Q: The target is a PA2169 family four-helix-bundle protein from Betaproteobacteria: MNNEEIITALNHLIEICKDGEYGFNECARHTSTSGLSQVLQLRAVASQRAADELQALVQEHGGTPERHGSLIGAVHRGWVTVRSGLSSNDDLAMLEECERGEDRAEREYGKALGLELPEPVREVVIRQYESLISHHDQIRSLRDMRKAA

The starting binder is a nanobody, numbered sequentially along its chain: EVQLVESGGGLVQPGGSLRLSCAASGVTSSSNIMGWFRQAPGKGREFVATHVSRSSSGRTNYADSVKGRFTISRDNAGNSVYLQMNSLRAEDTAVYYCLFIRRSSGLGAAKAQYWGQGTQVTVSS

Predicted starting complex, target first:
Amino acid sequence: MNNEEIITALNHLIEICKDGEYGFNECARHTSTSGLSQVLQLRAVASQRAADELQALVQEHGGTPERHGSLIGAVHRGWVTVRSGLSSNDDLAMLEECERGEDRAEREYGKALGLELPEPVREVVIRQYESLISHHDQIRSLRDMRKAA
Amino acid sequence: EVQLVESGGGLVQPGGSLRLSCAASGVTSSSNIMGWFRQAPGKGREFVATHVSRSSSGRTNYADSVKGRFTISRDNAGNSVYLQMNSLRAEDTAVYYCLFIRRSSGLGAAKAQYWGQGTQVTVSS
């Protein structure tokens, strides 16, 4: 891949991370369950840090890092309910929204691993992918527990 | 040391079905990701499906273009992954590659990602 293609792939993942940062913060703000709110806040911070790391890689490859998520623009999958304004403290509905956002993020990271990324970039993307998978498992488990109740 | 062998490709008519298999050897961890990518002539590798191993049941993910038509599954031992491809279309014609990603501690190991050599799927009337 040339640098332009690498930058494009990284900026796409930055958008995913910025969407997650926003989505998890909004979910954390709208849940009445303090333990859940804290978990979601930590996920938002993790998403922010992942974006920061990818932005540094874009700069190292001579690009202009993406600074905003797609939720400001036209993309409306995964976090649409959060963007349109969560008015309910229904933790199950919130966890389902989080799970959809994580599902999209996991899919987009998976796509990136099929690209011919430079090895240092690939190592970062794989590490972030593994972290994302672990976090997604946590969210799905929390959702499933509430569904069973 | 992880080796992947794909099989099950071939020529099929539109609307037909194929089942791809990928056998992994040299696997030392029970926690891993297996999946399928495909590459049409002159294009990059395109994501098809992934299966993440877990204690309860595997999580799957699919490209939008194949969702509802393709099903990824895994045997009980977790060393083989399958792709059931139904309602095949001409645009599904590609070399299909098996992917293996190690979910270990992730630091600096020799390789975190392995690819098979591919199996050709051709959908033609």

A: All the structures and outcomes that follow are computational predictions, not measurements.

Q: Tell me plainly whether I33P, in the binder's CDR1, helps or harms predicted binding.

A: It helps, and this design becomes the current lead. I33 rests against target Y129 and I133, while proline keeps only Y129. Elsewhere, binder R103 gains a hydrogen bond to target S134, and binder A109 meets target E123. The rigid proline may help by settling the neighbouring loops.

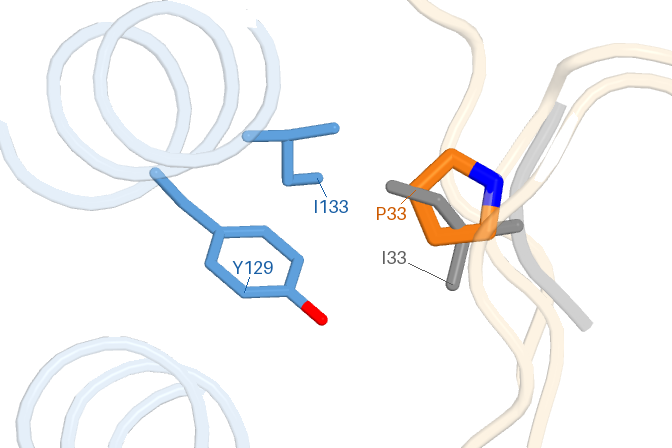
I33P beside target Y129 and I133, with the old side chain in gray, the new one in orange and target residues in blue. In every panel, a dashed line is a polar contact in that particular model; a bond that most other predictions lack is treated as absent in the text.

Q: True or false: R59Y, in CDR2, makes the nanobody a weaker binder.

A: True, it is predicted to be far weaker, so R59 stays. The arginine forms salt bridges with target E106 and D137 and hydrogen bonds to H136 and the I133 backbone. With tyrosine, no reliable binding pose emerges, plausibly because a neutral ring cannot replace those charge pairs.

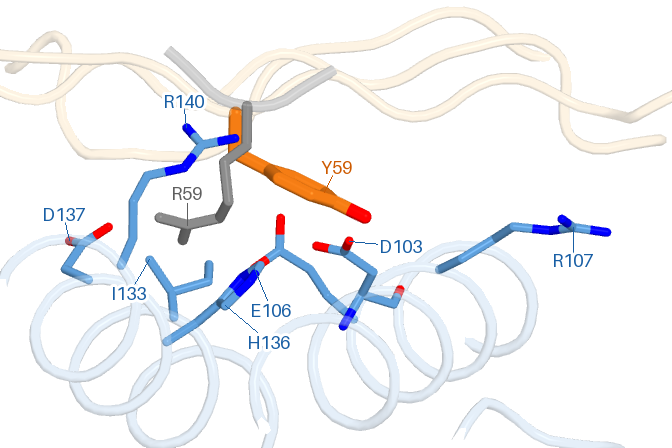
R59Y laid onto the earlier design's pose, near target E106, H136, D137 and R140.

Q: Should T50D, also in CDR2, be considered a downgrade from the current lead?

A: Yes, a large predicted downgrade. T50 has no lasting contact with the target, yet the aspartate design cannot be placed with confidence. Lost contacts don't explain this, though a charge may be costly at a site with little access to water.

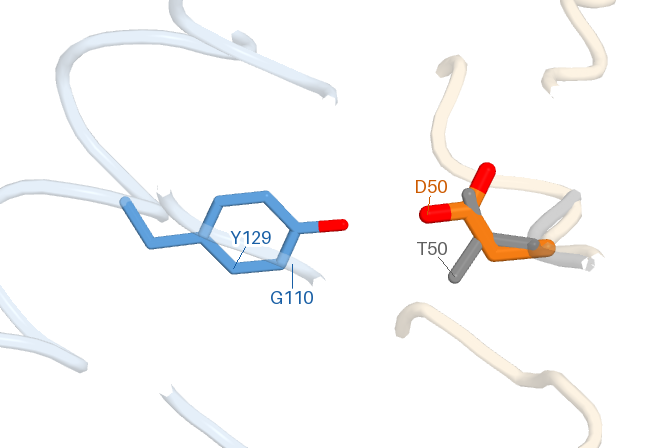
T50D superimposed on the earlier design's pose, with target G110 and Y129.

Q: Would a design with K111R in the binder's CDR3 outcompete the current lead?

A: Plausibly yes, by the prediction, and it becomes the current lead. The lysine has no steady partner, whereas arginine lies against target I126 and R127 and forms a salt bridge with E130. Binder S104 also gains a hydrogen bond to that glutamate, while binder A109 leaves target E123. The broad guanidinium group seems to gain enough to offset the like charge of target R127.

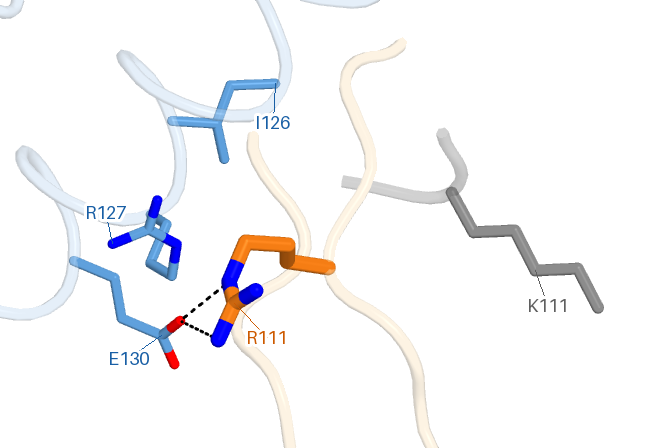
K111R with target I126, R127 and E130, the old binder laid onto the new pose.

Q: Could P33G in CDR1, together with V52G in CDR2, boost binding?

A: No, predicted binding falls sharply. P33 sits against target Y129 and V52 against target I133, and the double glycine design has no dependable pose. Glycines remove nonpolar surface and loosen the backbone. Either effect could matter, and neither mutation can be blamed alone.

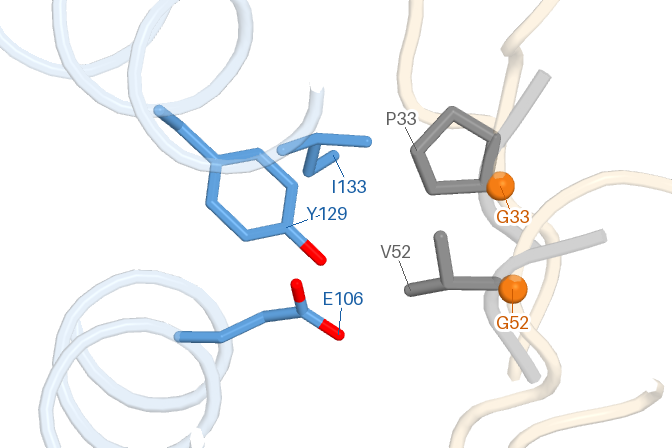
P33G and V52G laid onto the earlier design's pose, with target E106, Y129 and I133.

Q: Does R59M, in CDR2, help or harm binding?

A: It harms predicted binding badly, leaving no trustworthy model of the complex. Methionine is long and flexible like arginine but cannot form salt bridges with target E106 and D137. That suggests reach alone is not enough here.

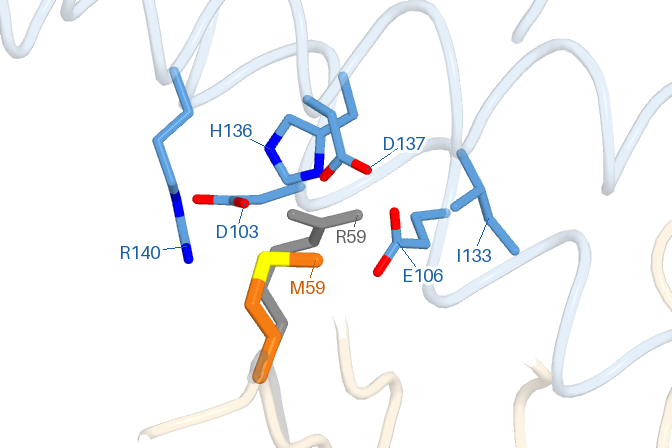
R59M overlaid on the earlier design's pose, among target E106, H136, D137 and R140.

Q: True or false: S57E, in CDR2, weakens binding.

A: False; predicted binding barely shifts, and the current lead stays. S57 only grazes target R140, and glutamate finds no steady partner despite its opposite charge. New contacts elsewhere, from binder P33, F37 and Q113 to target I133, K111 and I126 respectively, bring no clear benefit.

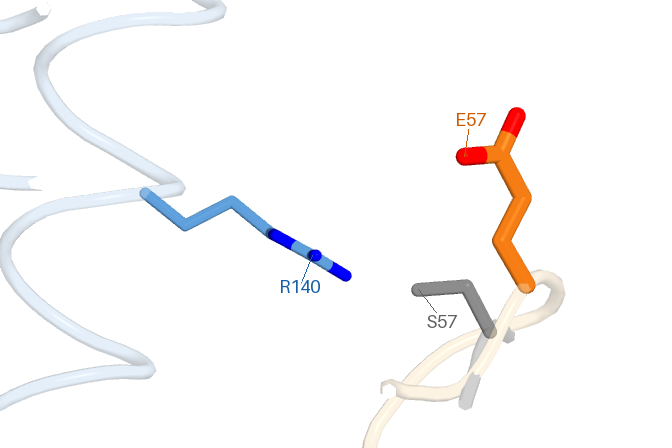
S57E shown with target R140.

Q: Is P33V in CDR1, combined with I101T in CDR3, a downgrade?

A: Yes, a predicted downgrade. Valine keeps proline's contact with target Y129, but where I101 presses on target L113, threonine only brushes L113 and I126. Binder R103 trades its salt bridge from target E130 to D137, binder S104 loses its bond to E130, and binder R111 leaves target I126. A smaller, more polar residue at 101 may suit this hydrophobic patch poorly, though the design doesn't separate the mutations.

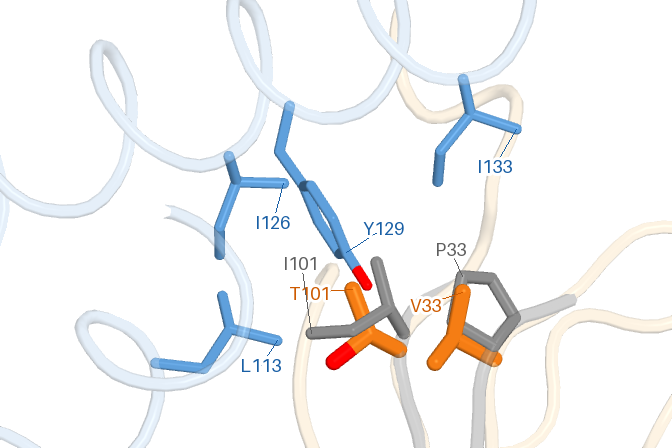
P33V and I101T with target L113, I126, Y129 and I133.

Q: Would the Q113W design, changed in CDR3, outcompete the current lead?

A: No, it is expected to lose by a wide margin. Binder Q113 hydrogen bonds to the backbone of target L113 and leans on target R122. With tryptophan, no convincing pose appears. The bulky ring probably cannot fit there while reproducing the amide's hydrogen bond.

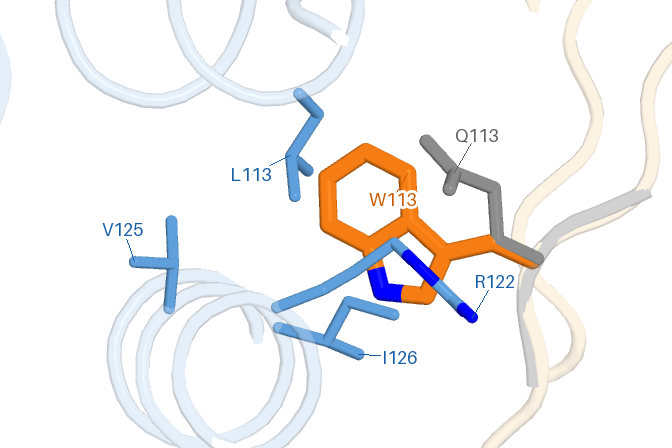
Q113W laid onto the earlier design's pose, near target L113, R122, V125 and I126.

Q: Could I101W, in CDR3, strengthen binding?

A: No, modelled binding stays level, so I101 is kept. Tryptophan retains the contact with target L113 and adds Y129, and binder D64 gains a salt bridge to target R107. However, binder R103 loses its bonds to target E130 and S134, and binder S104 its bond to E130. There seems to be room for a large ring, with gains and losses roughly cancelling.

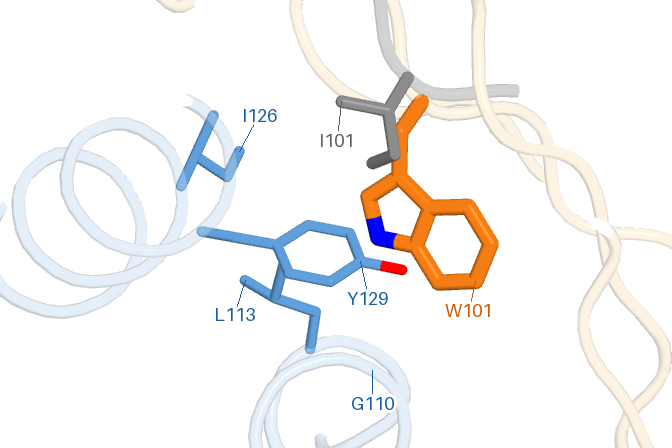
I101W among target G110, L113, I126 and Y129.

Q: Tell me plainly whether R103F with S104A, both in CDR3, helps or harms.

A: The pair helps predicted binding, and this design becomes the current lead. R103 has a salt bridge to target E130 and a hydrogen bond to S134; phenylalanine instead nestles among target I126, Y129, E130 and I133. S104 hydrogen bonds to target E130, which alanine hardly reaches. Covering this largely nonpolar helix face seems worth more than the polar bonds given up, although the credit belongs to the pair.

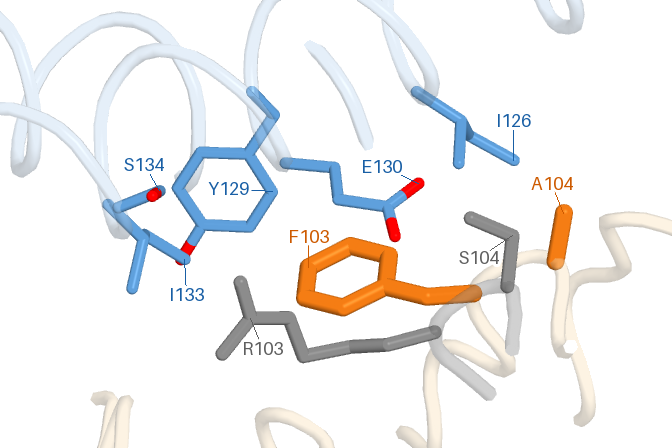
R103F and S104A with target I126, Y129, E130, I133 and S134.

Q: True or false: S57N, in CDR2, makes a weaker binder.

A: False; computed binding hardly moves, and the mutation is not carried forward. Asparagine, like serine, only skims target R140, and a new hydrogen bond from binder N61 to target E106 makes no evident difference. Position 57 looks peripheral.

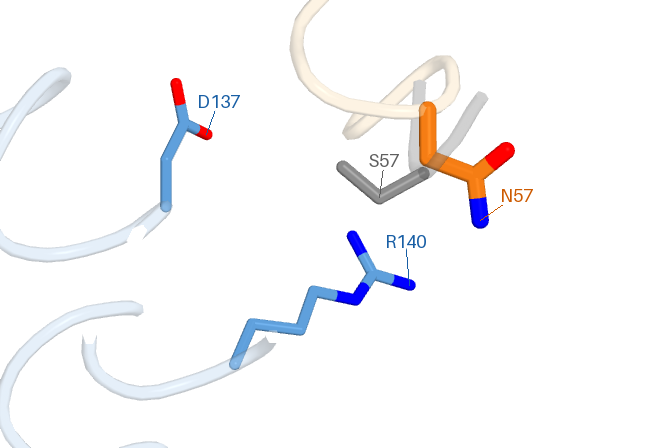
S57N shown with target D137 and R140.

Q: Should R59F, in CDR2, count as a downgrade from the current lead?

A: Yes, it is predicted to bind less well. Phenylalanine lies against target D103, E106, R107 and H136, but arginine's salt bridges and hydrogen bonds are gone. Binder D64 also loses its salt bridge to target R107. Packing alone seems a poor substitute on such a charged surface.

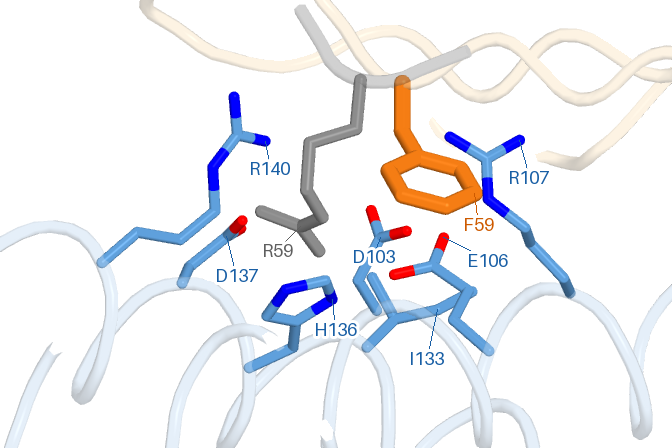
R59F among target D103, E106, R107, H136 and D137.

Q: Would R59Y, now made in the current lead, outcompete it?

A: No, it is again predicted to lose heavily. This time there is a pose, with tyrosine hydrogen bonding to target D103 and touching E106, H136 and R140. Binder R54 picks up a salt bridge to target E106, but that apparently cannot make up for those lost by binder R59 and D64. The contacts don't explain why tyrosine fares worse than phenylalanine.

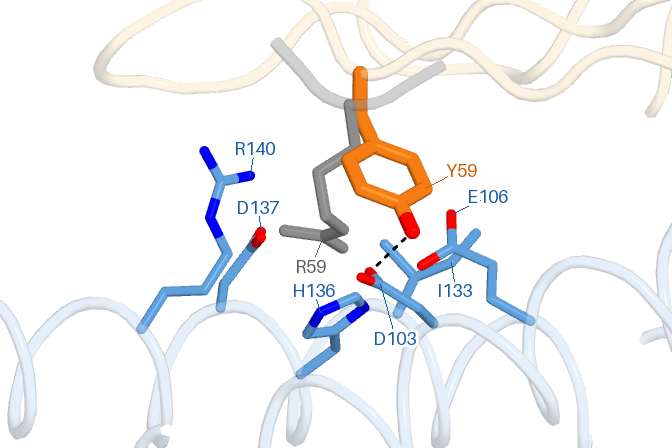
R59Y with target D103, E106, H136, D137 and R140.

Q: Could R111Y, in CDR3, boost binding?

A: No, binding is expected to stay level, and R111 remains. In the current lead it forms salt bridges with target E123 and E130 and lies along I126 and R127. Tyrosine keeps the I126 and R127 contacts and hydrogen bonds to E130. Relief from the like charge of target R127 may balance the lost salt bridges.

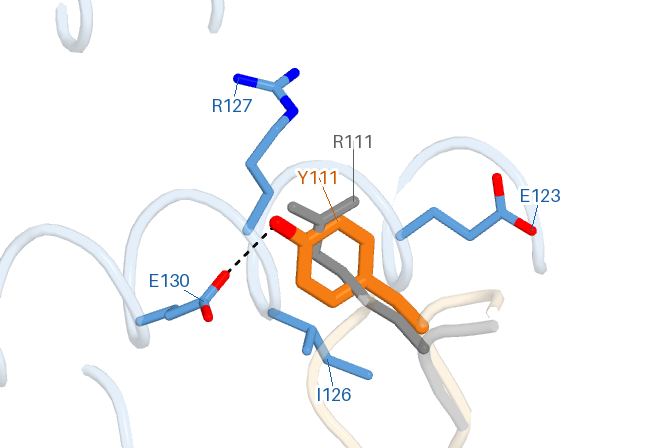
R111Y beside target E123, I126, R127 and E130.

Q: Do S55T and R59S, together in CDR2, help or harm?

A: They harm predicted binding. S55 makes only glancing contact with target D137, and threonine has no steady partner. Serine at 59 hydrogen bonds to target E106 but lacks arginine's links to I133, H136 and D137. Given the other designs at 59, that loss is the likelier cause, though it isn't isolated here.

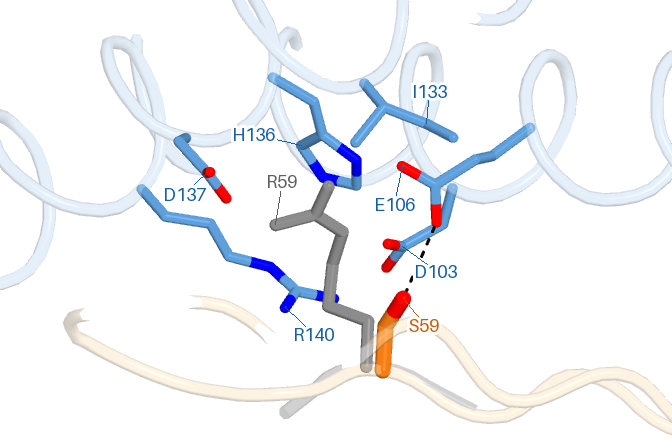
R59S with target E106, I133, H136, D137 and R140.

Q: True or false: R59E in CDR2, with I101R in CDR3, weakens binding.

A: True, predicted binding is far weaker, with no credible pose. Glutamate puts a negative charge where arginine pairs with target E106 and D137, and I101R puts a positive one where isoleucine covers target L113 and I126. Both look unfavorable, and their effects can't be separated.

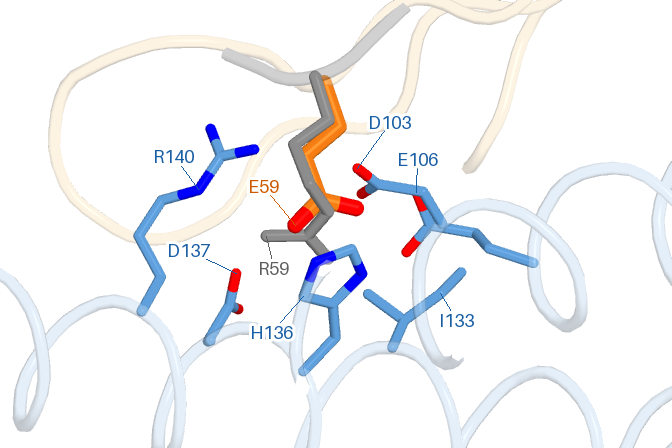
R59E laid onto the earlier design's pose, near target D103, E106, H136 and D137.

Q: Which design comes out best overall?

A: The one carrying I33P, R103F, S104A and K111R. It is predicted to bind far better than the starting nanobody, with a confidently modelled interface. Its sequence is: EVQLVESGGGLVQPGGSLRLSCAASGVTSSSNPMGWFRQAPGKGREFVATHVSRSSSGRTNYADSVKGRFTISRDNAGNSVYLQMNSLRAEDTAVYYCLFIRFASGLGAARAQYWGQGTQVTVSS

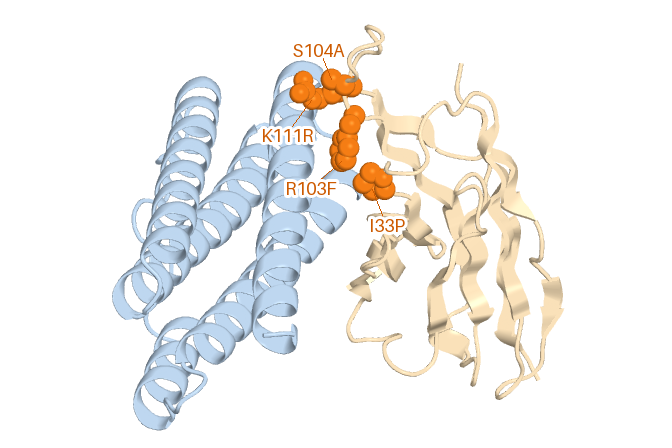
The final complex, with the target in pale blue, the binder in pale orange and side chains that differ from the start as orange spheres.

Q: What does this target want from a binder?

A: The predictions favor arginine at binder position 59, spanning target E106 and D137. Every design that replaces it does worse. They also favor nonpolar cover over target L113, I126, Y129 and I133, supplied by binder P33, V52, I101 and F103, the last introduced alongside A104. Tryptophan is tolerated at 101. At binder 111, arginine beats lysine and tyrosine does about as well as arginine, which suggests a need for a side chain that lies along target I126 and R127 while bonding to E130.

Binder Q113 holds the backbone of target L113. The framework takes part too, although no mutation tests it: F37, F47 and W115 cover target R107, K111 and G114, and D64 pairs with target R107.

The predictions disfavor aspartate at binder 50, tryptophan at 113, glycines at both 33 and 52, and the combinations that put a polar or charged residue at 101. Glutamate or asparagine at binder 57 makes little predicted difference.